Interviewer: The target is cyclic pyranopterin monophosphate synthase: MNLTHINDQGRAKMVDVSSKDETERSAAAVGHVFMKSETLNRIKDGSIKKGDVLAVAQVAGIMAAKNTSNIIPMCHPIFISGCDIEFSMNFDDNSIKIKSTVKNTGQTGVEMEALTAVSAAALTIYDMCKAIDRGMVVKDIMLMKKSGGKSGVFERKIK

The starting design is a 64-residue minibinder: MKVRLKIEKIDGERYFVIEQIFDNGKISSDYVPKHRLSDESLKETVEFIKRLVGEENVEEINLD

The two are predicted to dock like this:
Amino acid sequence: MNLTHINDQGRAKMVDVSSKDETERSAAAVGHVFMKSETLNRIKDGSIKKGDVLAVAQVAGIMAAKNTSNIIPMCHPIFISGCDIEFSMNFDDNSIKIKSTVKNTGQTGVEMEALTAVSAAALTIYDMCKAIDRGMVVKDIMLMKKSGGKSGVFERKIK
Amino acid sequence: MKVRLKIEKIDGERYFVIEQIFDNGKISSDYVPKHRLSDESLKETVEFIKRLVGEENVEEINLD
Repeated sequence: MNLTHINDQGRAKMVDVSSKDETERSAAAVGHVFMKSETLNRIKDGSIKKGDVLAVAQVAGIMAAKNTSNIIPMCHPIFISGCDIEFSMNFDDNSIKIKSTVKNTGQTGVEMEALTAVSAAALTIYDMCKAIDRGMVVKDIMLMKKSGGKSGVFERKIK
Repeated sequence: MKVRLKIEKIDGERYFVIEQIFDNGKISSDYVPKHRLSDESLKETVEFIKRLVGEENVEEINLD
């Protein structure tokens, strides 16, 4: 028996993970940062101070995924095999789409790790560019897909 | 959380590798292309990781 938490009057109770089957689990999340065309071009050509905004944002997202239990109060520490982060620049609407994919073999899903990763990456892009574009907007942070576990598959249908 | 930071060459490309090491021996590995990180950015991200997890929990291996 690994962990059992008993609340005699029904407040928050930690899940007893020793009773769940370990399965392959994955989650994918997205987030978006909208900006001026000049800002996006400067990110593309690396002319922002310190150079590579997206690489630094990737590190931030990776560490946020690994550290989610210290950010989100009801999440407990879990193993993840890694956190893939992809960036797509859209020059039609001057945005960067951030996609995270997190996987584990374990007893708990990884939706919050994926969401926390894109959130931290988006805020990092904002922080590094705010001197030239304080009007950037972070929006549409959402779970796109999750699979594994008994609750089945979730898949968001947007473009 | 115990973290190991290193530069690793894979198929001719260099990566900044972030490994979280768990008490049960499992390792979570993530790869950031080194050419995307200036020397200054690499230094700053290493210092960020040290602040986040505690310097005593970070092992640096061959970050050149």

Where do they meet?

Designer: The binder's third strand runs beside target residues F79 to C83 and reaches Q58 and K66 on a neighbouring target helix. The binder's own helix covers target V59 and M63, a hydrophobic patch, and approaches a target loop carrying K50 and D52. These structures and all the outcomes are predictions, with no experimental measurements behind them.

Interviewer: What does Q20S do to the binder?

Designer: Predicted affinity stays about level. The glutamine rests against target K66, and serine keeps that contact while adding a hydrogen bond. Binder F22 also reaches K66, but the backbone hydrogen bond between binder S29 and target S81 goes, as does binder D30's contact with target G82. Gains and losses may cancel. The starting design remains the parent, the best so far, on which the next mutant is built.

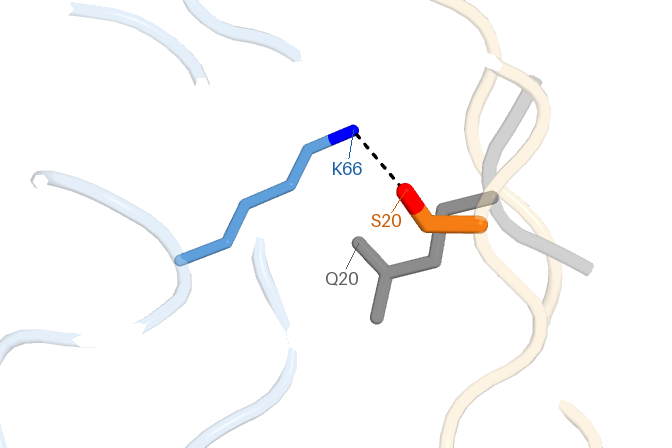
Q20S beside target K66, with the old side chain gray, the new one orange and the target's residues blue. Only one of the repeated predictions is pictured each time, with dashes for its possible hydrogen bonds; the text goes by what most predictions agree on, which may be fewer bonds.

Interviewer: And L37V?

Designer: Predicted affinity falls. This loop leucine lies against target A55, which the shorter valine hardly reaches. The bond from binder S29 to target S81 also disappears, but Q20S tolerates that loss, so reduced reach is the likelier cause. Leucine stays.

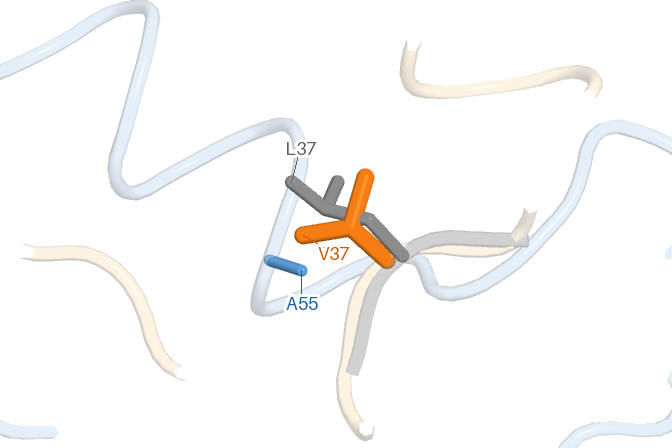
L37V near target A55, with the old binder laid onto the new pose.

Interviewer: What happens with D30M?

Designer: Predicted affinity falls sharply. From the third strand, the aspartate forms a salt bridge with target K66, hydrogen-bonds to the backbone of target C83 and sits against target I62 and G82. Methionine has no carboxylate for those polar interactions, which may be why the mutant cannot be placed reliably on the target.

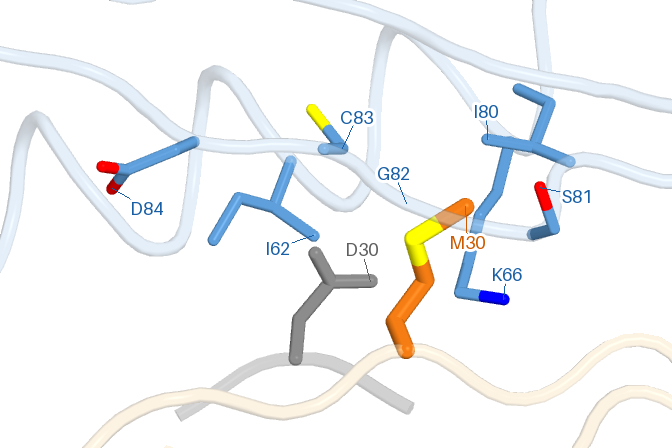
D30M among target residues including I62, K66, G82 and C83.

Interviewer: How about E40D?

Designer: There is little change in predicted affinity. This helix glutamate only grazes target K50, and the shorter aspartate makes no lasting contact, so there seems little to lose. The parent keeps E40.

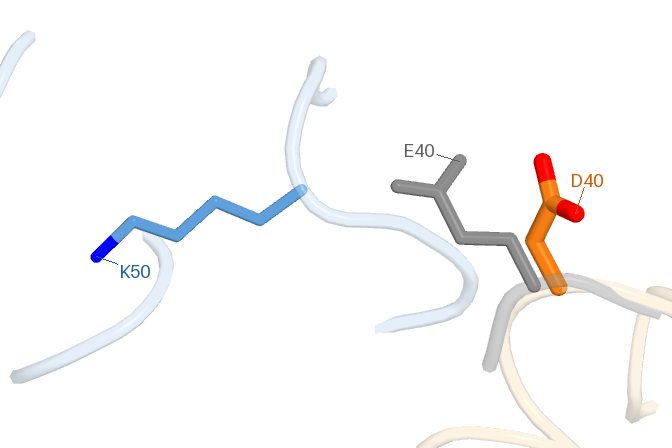
E40D with target K50.

Interviewer: What comes of R36K?

Designer: Predicted affinity rises, and this mutant becomes the parent. The loop arginine brushes target D52, L54 and A55, while lysine keeps the positive charge and brushes only D52 and A55. These faint contacts don't explain the gain.

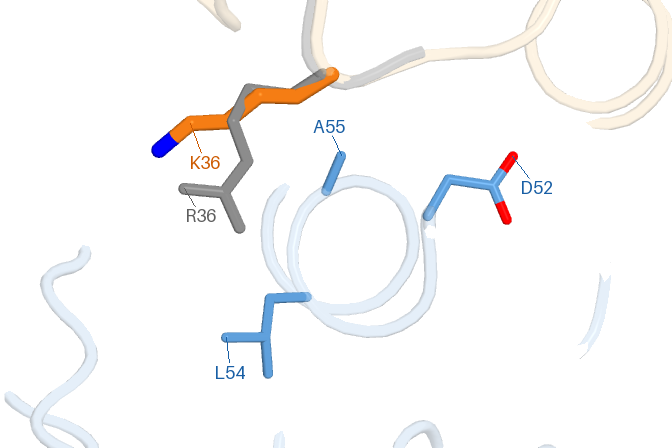
R36K near target D52, L54 and A55.

Interviewer: On that parent, what does D30I do?

Designer: It causes a large decrease in predicted affinity, and no dependable pose emerges. Isoleucine is branched and nonpolar, so it can neither pair with target K66 nor accept a hydrogen bond from the target's C83 backbone.

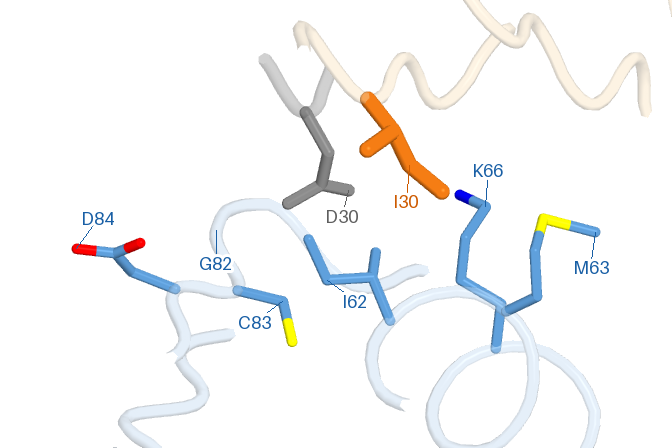
D30I with target residues including I62, M63, K66 and C83.

Interviewer: And S41I?

Designer: Predicted affinity decreases. Serine, in the binder's helix, hydrogen-bonds to target D52. Isoleucine instead leans on target K50, and binder F16 loses contact with target V59. The new packing apparently fails to make up for a hydroxyl facing an acidic partner, so serine stays.

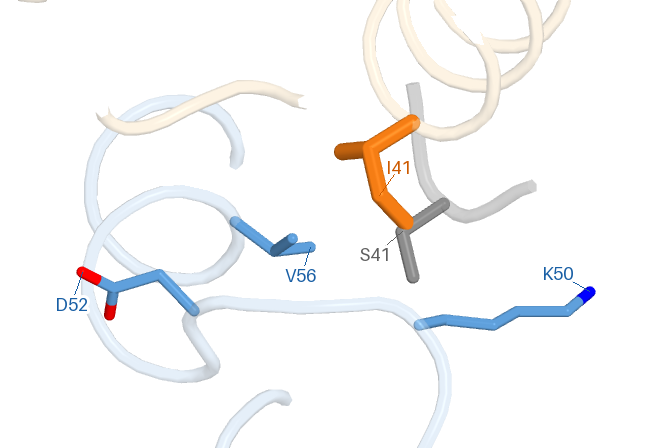
S41I with target K50, D52 and V56.

Interviewer: What about D30V?

Designer: Predicted affinity falls steeply, leaving the binder's placement uncertain. Valine is close to aspartate in size, which suggests that the trouble is lost polar chemistry more than added bulk.

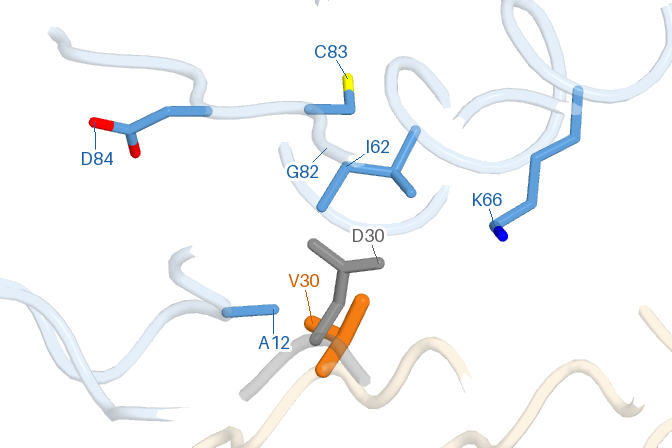
D30V amid target residues including I62, K66, G82 and C83.

Interviewer: How does D30K fare?

Designer: Predicted affinity decreases, though less than with the hydrophobic replacements. The binder adopts a different pose, with the lysine against target L54, A55 and Q58. In the original pose it would put a positive charge beside target K66, which plausibly drives the move. The smaller penalty therefore doesn't show that lysine fits the aspartate's site.

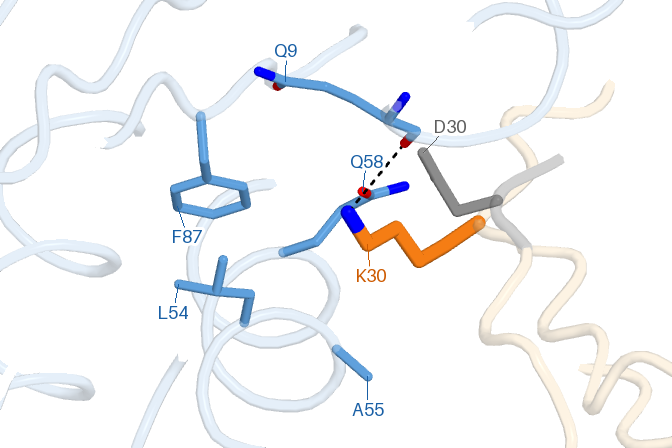
D30K with target residues including L54, A55 and Q58, the old binder laid onto the new pose.

Interviewer: What does S38R bring?

Designer: Predicted affinity is roughly unchanged. This loop serine already hydrogen-bonds to target D52. Arginine makes a salt bridge and a backbone hydrogen bond with D52, and bonds to the backbone of target G51. Binder S41 gains a bond to the D52 backbone, while binder F22 loses target I78. The cost of ordering a long, flexible side chain may offset the additions, and the parent keeps serine.

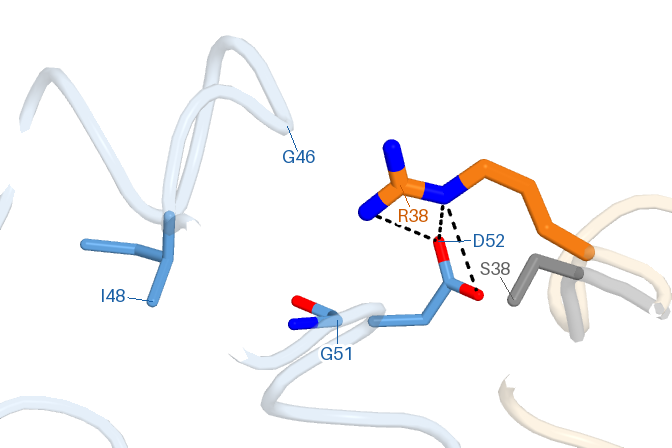
S38R near target G46, I48, G51 and D52.

Interviewer: And M1Q?

Designer: Here predicted affinity falls. The binder's N-terminal methionine lies along target K66 and N67, whereas the more polar glutamine only skims N67. Binder F22 also loses target I78, and binder S29 its bond to target S81. Methionine may help seat this edge of the interface, and it is retained.

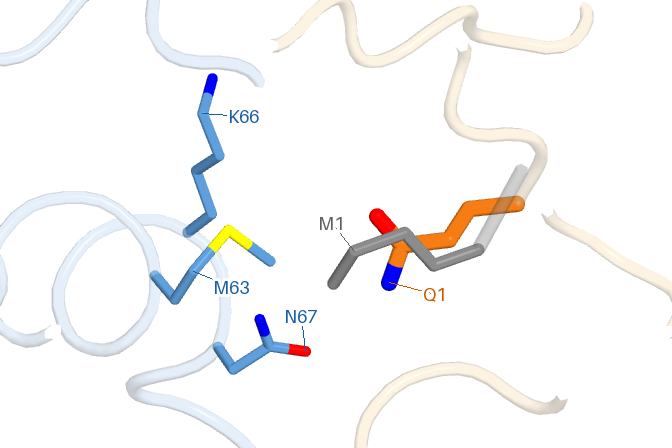
M1Q with target M63, K66 and N67.

Interviewer: What is the effect of F22Y?

Designer: Predicted affinity holds about steady. From the second strand, phenylalanine contacts target I78 and F79. Tyrosine keeps the ring against F79 and hydrogen-bonds to the target backbone at I80 and I78. Those bonds may only repay the cost of taking its hydroxyl out of water. F22 stays.

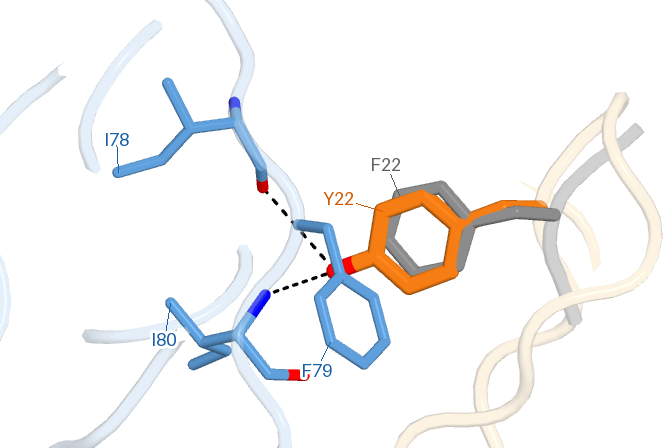
F22Y beside target I78, F79 and I80.

Interviewer: How about F48W?

Designer: Predicted affinity increases. Phenylalanine in the binder's helix rests on target M63, and the larger tryptophan spans both M63 and A60. Binder I18 loses its contact with M63, and binder L52 with target N67, but wider cover of this nonpolar surface seems to outweigh that. The parent is now R36K+F48W.

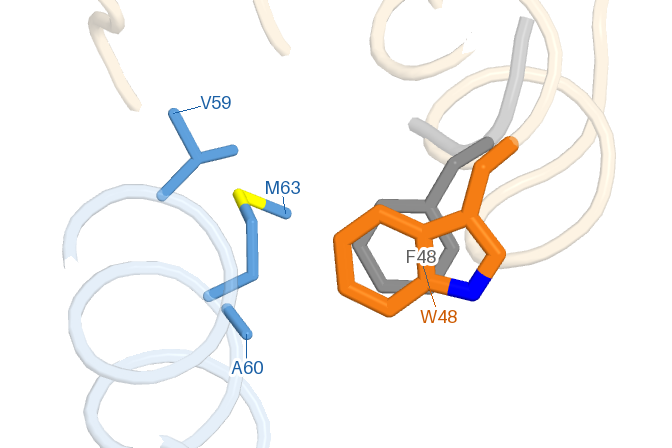
F48W with target V59, A60 and M63.

Interviewer: What follows from K26R?

Designer: Predicted affinity hardly moves. Either side chain extends from the third strand to lie against target F79, and both are long and positive, so they appear to do the same job. The parent is unchanged.

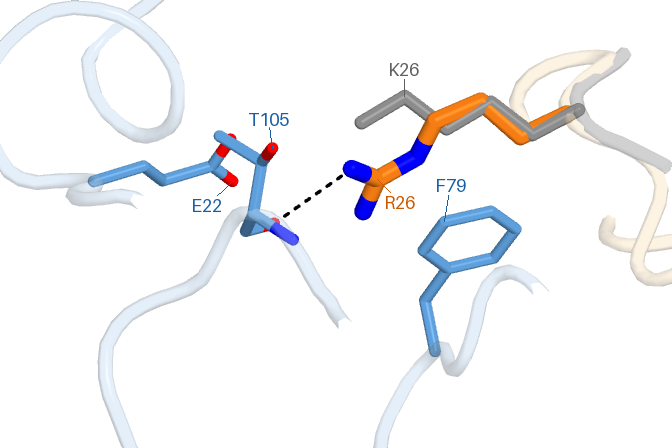
K26R near target E22, F79 and T105.

Interviewer: And S28T?

Designer: Predicted affinity decreases greatly. This third-strand serine hydrogen-bonds to target K66 through both backbone and side chain, and also to the backbone of target I80. Threonine loses those bonds and simply touches target F79 and S81. Binder M1, Q20 and S29 lose their links to target N67, K66 and S81 respectively, though binder I18 gains target M63 and binder V32 gains target V59. The extra methyl group probably keeps the strand from settling where its hydrogen bonds can form, so serine remains.

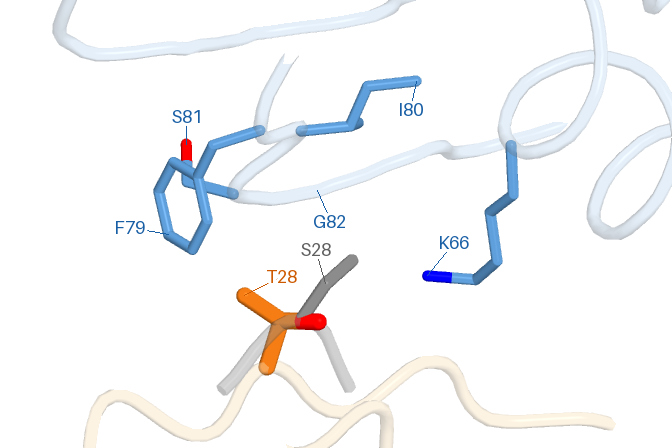
S28T among target K66, F79, I80, S81 and G82.

Interviewer: What does E60V do?

Designer: It leaves predicted affinity much as it is. Neither residue at this fourth-strand position makes a persistent contact with the target, and the substitution is not carried forward.

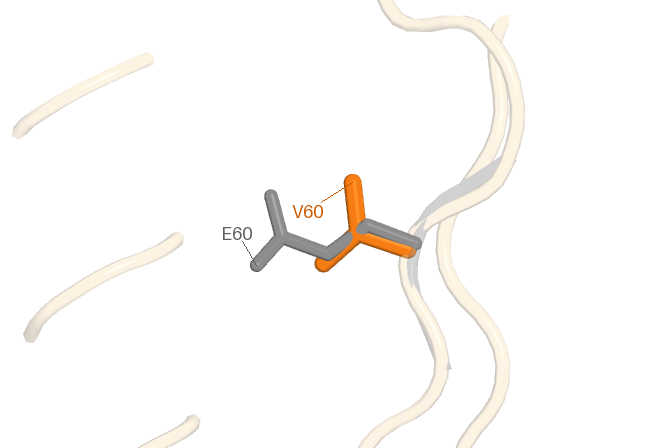
E60V with the old binder laid onto the new pose and no target residue close enough to draw.

Interviewer: What about S41I on the R36K+F48W parent?

Designer: Predicted affinity falls here too. Isoleucine now touches target G51, but again gives up the hydrogen bond to target D52. That loss is common to both backgrounds, making it the likely cause.

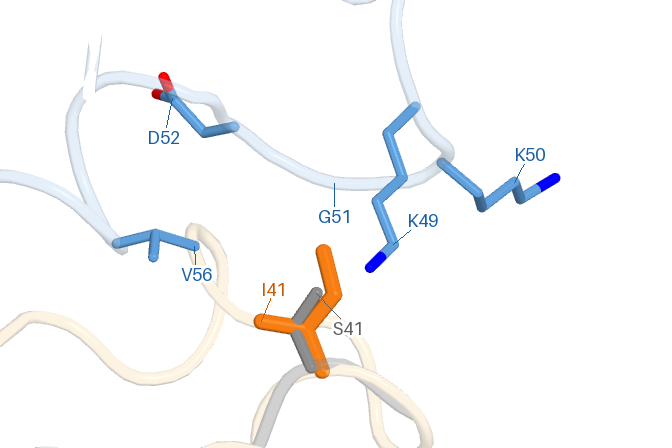
S41I with target residues including K50, G51 and D52, the old binder laid onto the new pose.

Interviewer: How does D30L turn out?

Designer: The fall in predicted affinity is large, and the pose is unresolved. Leucine branches much as aspartate does, so a similar shape apparently cannot replace the interactions with target K66 and C83.

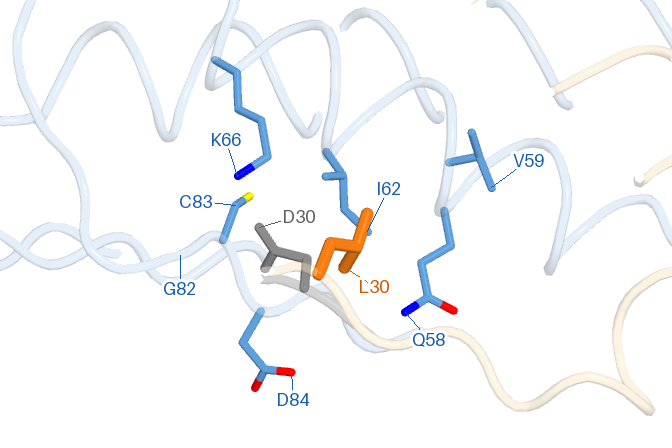
D30L laid onto the earlier design's pose, with target residues including I62, K66 and C83.

Interviewer: And D30G?

Designer: Predicted affinity decreases sharply, again without a trustworthy pose. Glycine cannot crowd the site, although it may loosen the strand. What every replacement here shares is the missing carboxylate, and the parent keeps D30.

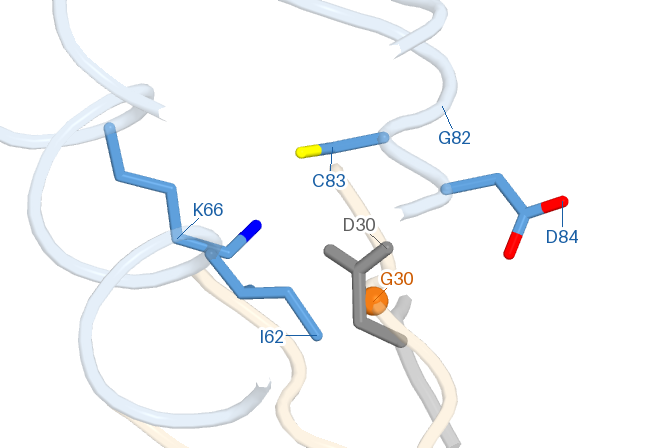
D30G with target I62, K66, G82, C83 and D84.

Interviewer: Which design is best overall?

Designer: R36K+F48W, with a confidently modelled interface and predicted affinity far above the start: MKVRLKIEKIDGERYFVIEQIFDNGKISSDYVPKHKLSDESLKETVEWIKRLVGEENVEEINLD

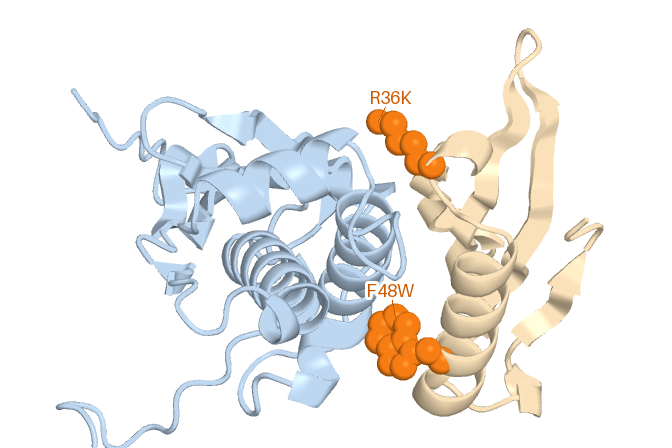
The whole final complex, with the target pale blue, the binder pale orange and the side chains that differ from the start as orange spheres.

Interviewer: So what does this target want from a binder?

Designer: The predictions favor a precise polar fit around target K66 and the backbone from I80 to C83, supplied by a small serine at binder position 28 and an aspartate at 30. Beside that, they favor a broad aromatic, tryptophan at binder 48, over target A60 and M63. Around the edges, they prefer binder M1 along target K66 and N67, binder L37 reaching target A55, and binder S41 bonding to target D52. Lysine is preferred to arginine at binder 36, for no clear reason.

Binder positions 20, 22, 26, 38, 40 and 60 tolerate the substitution tried at each, and extra hydrogen bonds alone need not raise predicted affinity. The predictions argue against shortening binder L37, putting glutamine at 1 or trading the hydroxyl at 41 for a hydrophobe, and most strongly against adding a branch at 28 or removing the carboxylate at 30.